# Editing a minibinder against molybdopterin synthase

The site on this target, the catalytic subunit of molybdopterin synthase from Micrococcales, poses a problem of mixed chemistry. A binder has to cover exposed tryptophans, prolines and aliphatic side chains while accommodating a histidine and charged groups close by. Every effect on binding described here is a judgement from computed structures, and neither structures nor outcomes have been measured.

Target sequence: MSAPDRPLAPPDTAPPDTAPPAVVTDRPLDAAALEASVVNARCGAALTFTGIVRDHDPEAEGTVTSLDYSSHPDAERILREILARHARGPQDPAGEVRIAAAHRTGHLDVGDLALVVAVASAHRAEAFETCRAVVEDIKAEVPIWKRQHTASGDAHWVGLP

Starting binder: MSEEEIKEELAEEVIEYLAEKFGDKVENFLPSVYWVVKKWDGKTPEQMVKLAMEDVEKIIESQ

Here is the predicted structure of the unmutated complex.
């Protein structure tokens, strides 16, 4: 895949060492905007992961129709900490890695985006490695939980005993 | 007893305590209980109940 189709962002006017954007919000997520927020002239690779609500879950009785995501009050801080330990600044000898992530809470329908993680770096290997690691850490560490609703009207927490 | 079995027993004890205090509303706090128990580092059941109650109070205050 060639360079992203989108034009490069304007020169970065944010203060140096600004913490990576980490958002937990009840508003719809904009994957393209999040990706645009991490790309700059130094980046030759960008990768965006989207977690999308599906209509199928083998743990659910019947077809999944919607989800409710709830979050612990610490969720955004924990998300921010995850991004911060993976990000690398422009002076890092291993190469700059820019990251942003947003997780949606509240009521989501099938097809809605629940999670977006955007990563930009000079080269593709760092983008792939970082994106995978960040997504795994988010799923393991961030206290955001989903309750599935099915066509039968039942609601169940996912991943609890 | 394995660590997993210990965590299952801790979760049950914490849930029983919360159910006594919150009745049916305990269902709303189950994910946070398991999140606290997942991070178990050898604390006693009494200590785990205290941590779980602190989290529940934060959740209620945030609503």
């Amino acid at each position: 895949m060639s360079a992203p189709d989108r034009p490069l962002a304007p020169p970065d006017t944010a203060p140096p060492d600004t913490a990576p954007p980490a958002v937990v919000t009840d508003r719809p997520l904009d994957a393209a905007a999040l990706e645009a927020s991490v790309v700059n002239a130094r980046c030759g690779a960008a990768l965006t992961f989207t977690g999308i609500v599906r209509d199928h879950d083998p743990e659910a009785e019947g077809t999944v129709t919607s989800l409710d995501y709830s979050s612990h009050p610490d969720a955004e801080r924990i998300l921010r900490e995850i991004l911060a330990r993976h990000a690398r600044g422009p002076q890092d000898p291993a190469g700059e890695v820019r990251i942003a992530a947003a997780h949606r809470t509240g009521h989501l329908d099938v097809g809605d985006l629940a999670l977006v993680v955007a990563v930009a770096s000079a080269h593709r290997a760092e983008a792939f490695e970082t994106c995978r690691a960040v997504v795994e850490d988010i799923k393991a560490e961030v206290p955001i939980w989903k309750r599935q609703h099915t066509a039968s009207g039942d609601a169940h927490w996912v991943g609890l005993p | 007893m394995s660590e997993e079995e210990i965590k299952e027993e801790l979760a049950e004890e914490v849930i029983e305590y919360l159910a006594e205090k919150f009745g049916d509303k305990v269902e709303n706090f189950l994910p946070s209980v398991y999140w606290v128990v997942k991070k178990w580092d050898g604390k006693t059941p009494e200590q785990m109940v205290k941590l779980a109650m602190e989290d529940v109070e934060k959740i209620i205050e945030s609503q």

The target presents W145, R147 and W157 on strands, H72, P73, P143, L160 and P161 on loops, and D74 and I78 on a helix. Residues numbered 70 or above are always the target's, and lower numbers are the binder's. The starting binder meets the site with helix 2, including P31, S32, Y34 and W35, and with helix 3, including D55 and I59. Each trial is compared with the template, the best design so far.

## Trial 1: S32M+W35Y+W40Q

This variant is predicted to bind far better than the starting design. On helix 2, S32 touches only target W145, whereas the longer M32 reaches H72 too, plausibly because its flexible, nonpolar chain can lie against both rings. Y35 keeps the tryptophan's contacts with H72, P143 and W145 but loses I78. Loop position 40 has no steady target contact in either form.

Elsewhere, binder E8 gains target P161 and I59 gains P73, while D55 leaves H72 and K38 loses its hydrogen bond to the A140 backbone. The credit cannot be divided among the edits, and all three enter the template.

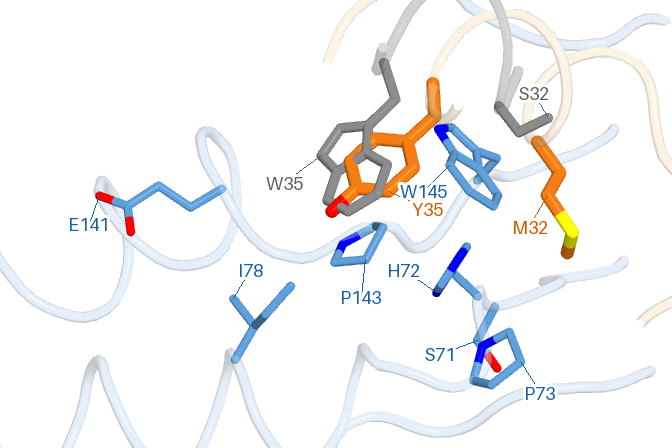
Binder edits W35Y and S32M near target H72, I78, P143 and W145, with old side chains gray, new ones orange and target residues blue. Here and below, any dashes link polar atoms that lie close in one sampled model; only those that persist from model to model count as bonds in the text.

## Trial 2: N28K+L30Y+I59T

The computed verdict is a greatly impaired binder. On helix 2, N28 hydrogen-bonds to target R147, but K28 only grazes S70 and W157, and lysine cannot accept a hydrogen bond from arginine. Y30 keeps the leucine's contact with W157 and loses L160, while T59 still meets P73. A new salt bridge from binder E27 to R147 and a restored D55 hydrogen bond to H72 apparently do not compensate.

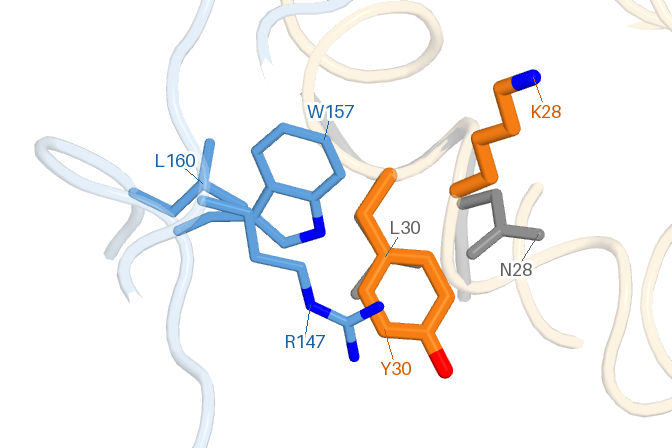
L30Y and N28K beside target R147, W157 and L160.

## Trial 3: E8L+E27Q+Y34N

Predicted binding moves sharply downward. L8, on helix 1, loses target P161, and Q27 loses the hydrogen bond that E27 makes to the W157 backbone. Y34 lies against L160 and P161, whereas the small, polar N34 only brushes L160. Binder L30 also leaves L160. Uncovering this nonpolar patch probably outweighs the gains, which include a salt bridge from binder K39 to target D74.

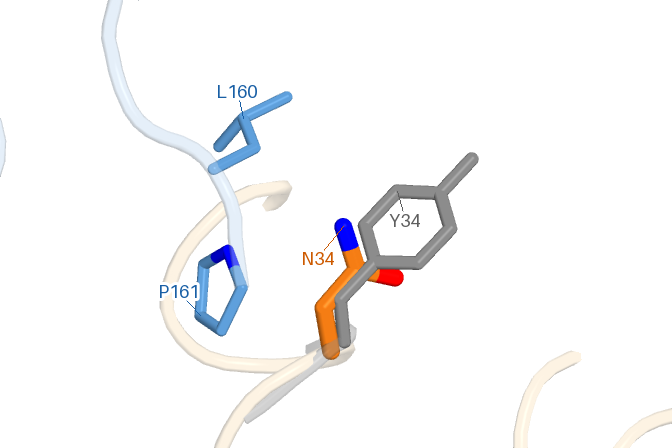
Y34N beside target L160 and P161.

## Trial 4: E27K+P31A+I59V

If tested, this variant is expected to fall far behind the template. It has no reliable modelled pose, so its contacts are unknown. In the template, P31 sits on helix 2 against target W145, W157 and L160. Proline rings pack well on aromatic faces, and alanine offers less surface. K27 also reverses a charge near R147, so the cause remains open.

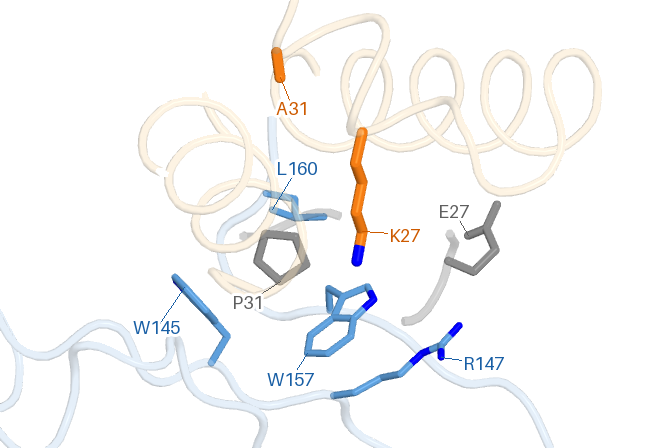
P31A and E27K, laid onto the template's pose, with target W145, R147, W157 and L160.

## Trial 5: L10A+M32N+M53K

This variant is modelled as a worse binder than the template. N32 retains target W145 but loses H72, which supports the idea that methionine's reach matters. Binder L30 loses L160, and E27 gains a salt bridge to R147. Positions 10 and 53, on helices 1 and 3, have no steady target contact before or after, though replacing their hydrophobic side chains could disturb the binder's own packing.

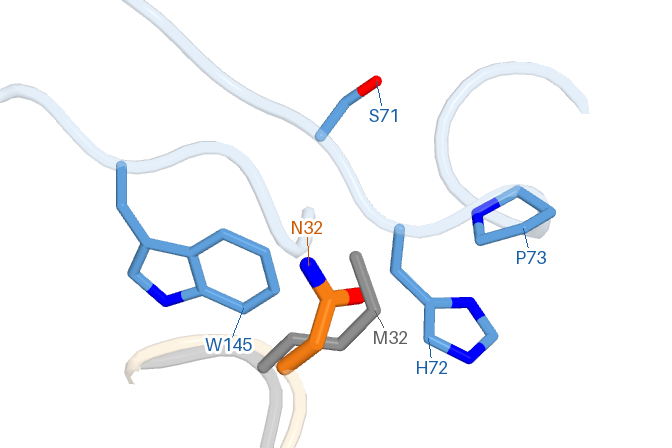
M32N among target S71, H72, P73 and W145.

## Trial 6: E8Y+P31L+M32L

The verdict is a large predicted impairment, with no dependable pose. The edits replace the residues that meet target P161, the W145/W157/L160 cluster and H72. Both leucines keep nonpolar character, which suggests that hydrophobicity alone is insufficient and that shape matters.

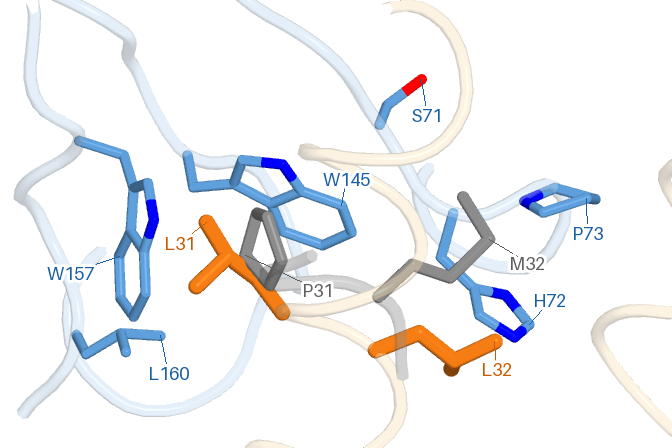
P31L and M32L with target H72, W145, W157 and L160.

## Trial 7: E27I+P31N+Y34D

The computed direction is steeply downward, and the binder cannot be placed with confidence. N31 and D34 put an amide and a charge where rings cover the target's tryptophans, L160 and P161. Burying such groups without partners is likely to be costly. I27 also replaces the residue bonded to the W157 backbone.

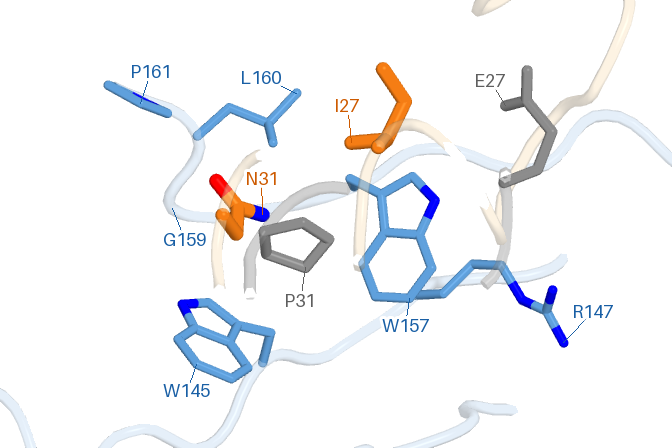
P31N and E27I with target W145, R147, W157 and L160.

## Trial 8: E8D+Y35P+I59S

This combination should finish far behind the template, according to a prediction that yields no settled pose. P35 removes the aromatic ring that meets target H72, P143 and W145, and a second proline may distort helix 2. D8 and S59 shorten the side chains that touch P161 and P73.

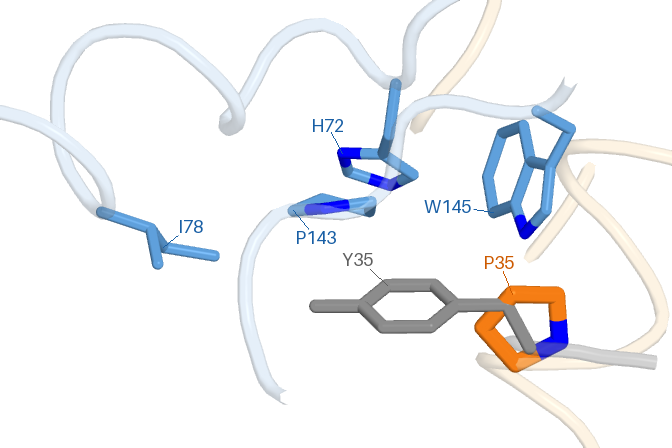
Y35P, laid onto the template's pose, with target H72, I78, P143 and W145.

## Trial 9: E8Y+E27H+L30D

The variant is predicted to bind far worse than the template. H27 preserves the hydrogen bond to the target's W157 backbone, so that bond does not require glutamate. Y8 loses P161, and D30 hardly reaches W157 and L160, both of which leucine covers. A short carboxylate is probably a poor match for this nonpolar surface.

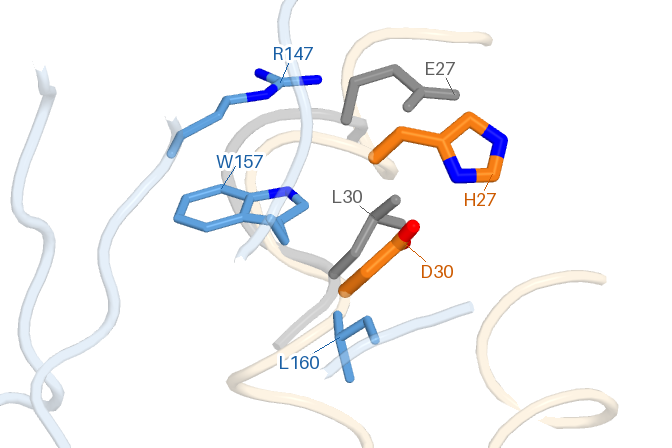
E27H and L30D beside target R147, W157 and L160.

## Trial 10: E27M+P31I+I59W

The computed verdict is severe impairment, without a trustworthy pose. Branched isoleucine may fit the target's tryptophans less well than the compact P31 ring does. The bulk of W59 near P73, or the change at the W157 backbone contact, could also contribute.

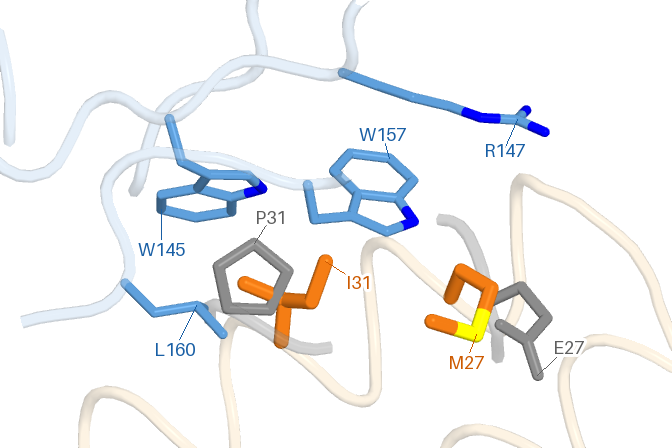
P31I and E27M with target W145, R147, W157 and L160.

## Trial 11: E8N+Y35F+I59N

Predicted binding goes down. F35 still meets target H72, P143 and W145, N8 still meets P161, and N59 still meets P73. Binder K39 even gains a salt bridge to D74, and D55 a hydrogen bond to H72. These contacts do not explain the decline.

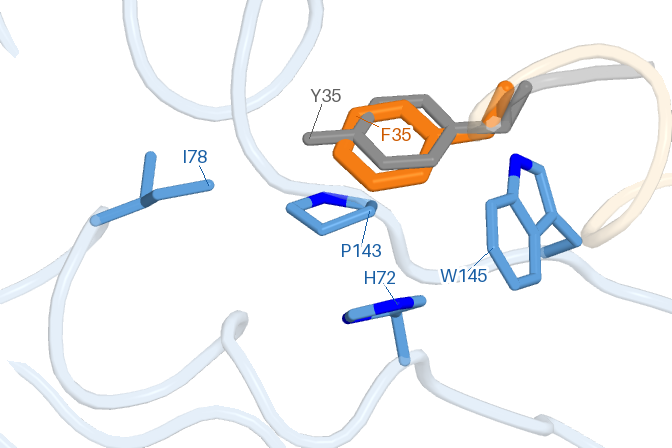
Y35F among target H72, I78, P143 and W145.

## Trial 12: E27R+L30M+M32V

In a test, this variant is expected to trail the template by a wide margin. R27 keeps the hydrogen bond to the W157 backbone, although it brings a positive charge toward target R147. M30 only skims W157 and L160, and the short V32 keeps W145 but loses H72. Thinner packing at both positions is a plausible cause.

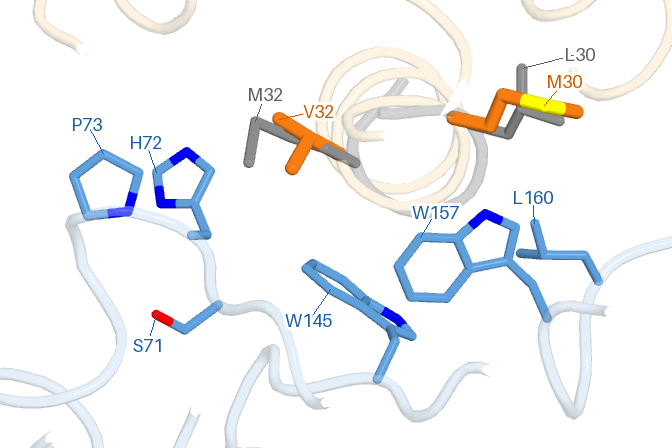
M32V and L30M with target H72, W145, W157 and L160.

## Trial 13: L30M+M32H+Y35W

The modelled variant is a weaker binder than the template. H32 packs against target S71, H72 and W145 and hydrogen-bonds to the S71 backbone. W35 recovers I78, and binder D55 bonds to H72. M30, however, loses W157 and only brushes L160. That loss may outweigh the gains, although histidine could also suit position 32 less well than its contacts suggest.

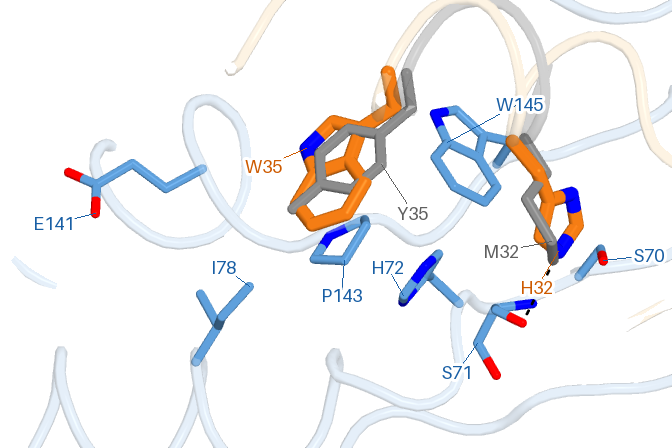
Y35W and M32H among target S71, H72, I78, P143 and W145.

## Trial 14: E27I+P31Q+Y35E

The verdict is a heavy predicted loss, and no convincing pose emerges. Q31 and E35 replace two rings that pack against target W145 with polar chains, which probably strips away central nonpolar packing. The part played by I27 cannot be separated.

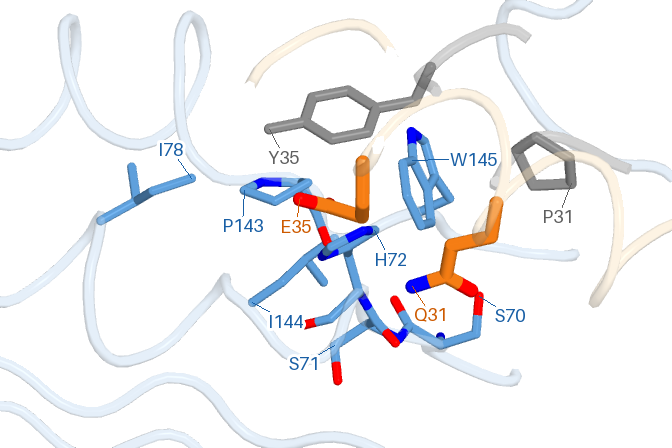
Y35E and P31Q, laid onto the template's pose, with target H72, I78, P143 and W145.

## Trial 15: E12K+Y35W+D55E

Predicted binding moves upward. The larger W35 ring adds target I78 to H72, P143 and W145. On helix 3, D55 has no steady target contact, whereas the longer E55 hydrogen-bonds to H72, despite lying near the like charge of D74. Binder I59 gains H72 as well. Position 12, on helix 1, has no steady contact in either form.

Unlike in trial 13, W35 arrives with L30 and M32 intact, which may explain the difference, though no edit is isolated. All three enter the template.

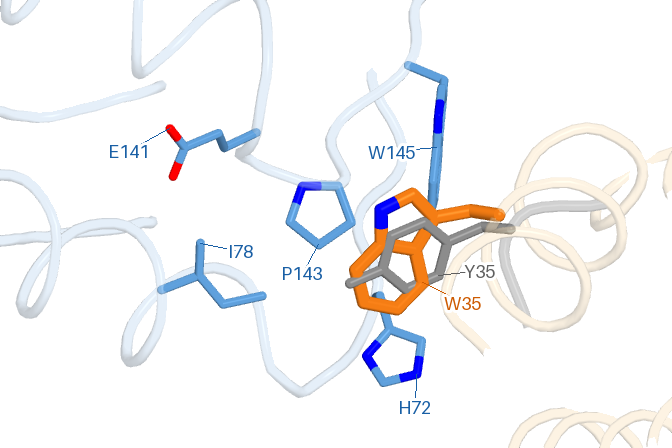
Y35W among target H72, I78, E141, P143 and W145.

## Trial 16: P31I+W35Y+E55K

This variant is expected to rank far behind the new template, and its pose is unresolved. Y35 is compatible with a good modelled interface in trial 1, so suspicion falls more on I31, at the tryptophan cluster, and on K55, which replaces the acidic partner of target H72.

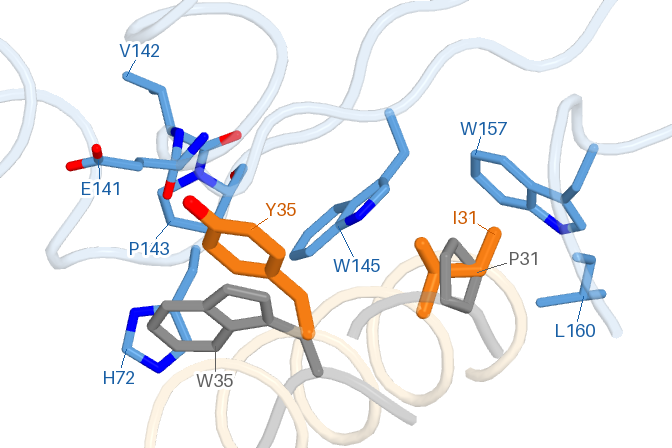
W35Y and P31I, laid onto the template's pose, with target H72, P143, W145, W157 and L160.

## Trial 17: N28I+P31N+M32L

The variant is computed to bind far worse than the template and has no credible pose. The I28 side chain cannot hydrogen-bond to target R147, N31 puts a polar group where proline meets the tryptophans, and L32 has less reach than methionine. Any of these could contribute.

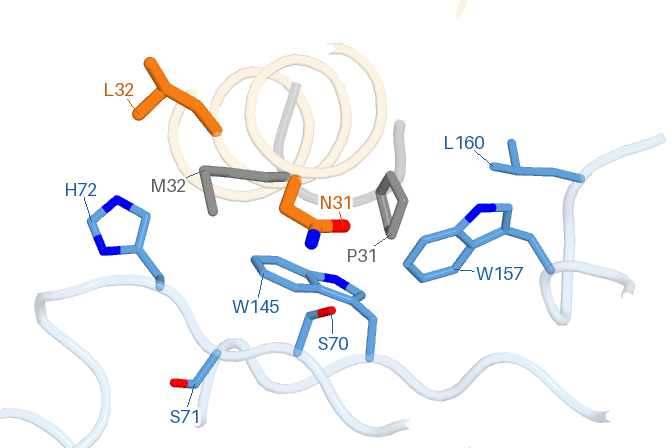
P31N and M32L with target H72, W145, W157 and L160.

## The final design and what the target wants

The best design is that of trial 15, which differs from the start by E12K+S32M+W40Q+D55E, with W35 restored. It has a confidently modelled interface and is predicted to bind far better than the start.

Final binder: MSEEEIKEELAKEVIEYLAEKFGDKVENFLPMVYWVVKKQDGKTPEQMVKLAMEEVEKIIESQ

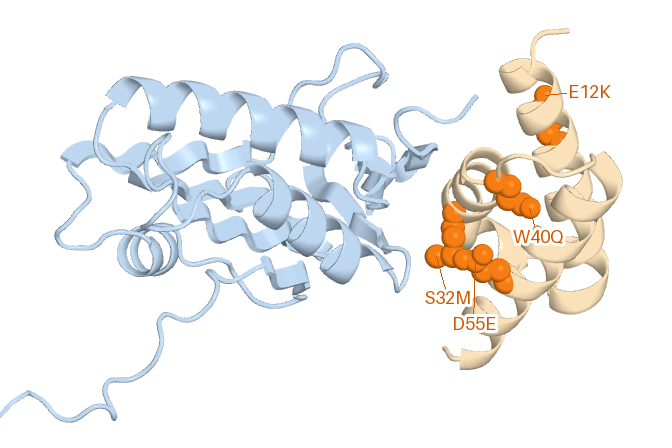
The final complex, with the target pale blue, the binder pale orange and side chains that differ from the start as orange spheres.

The predictions favor close packing from helix 2. Proline at binder position 31 fits against target W145, W157 and L160. Every variant replacing it loses its pose, though each carries other edits too. Around it, the preferred residues are leucine at 30 for W157 and L160, the long methionine at 32 for H72 and W145, and tyrosine at 34 for L160 and P161. Position 35 calls for an aromatic ring, with tryptophan reaching I78 and tyrosine also workable.

At the edges, the predictions favor E27 at the W157 backbone, the N28 amide at R147, E55 at H72, I59 against H72 and P73, and E8 against P161. These preferences are less certain, since all come from combined edits. The changes to avoid are replacing P31, putting small polar or charged side chains at 30 or 34, shortening 32 and removing the aromatic ring at 35. Added salt bridges at the rim do not rescue predicted binding in variants that lose this packing.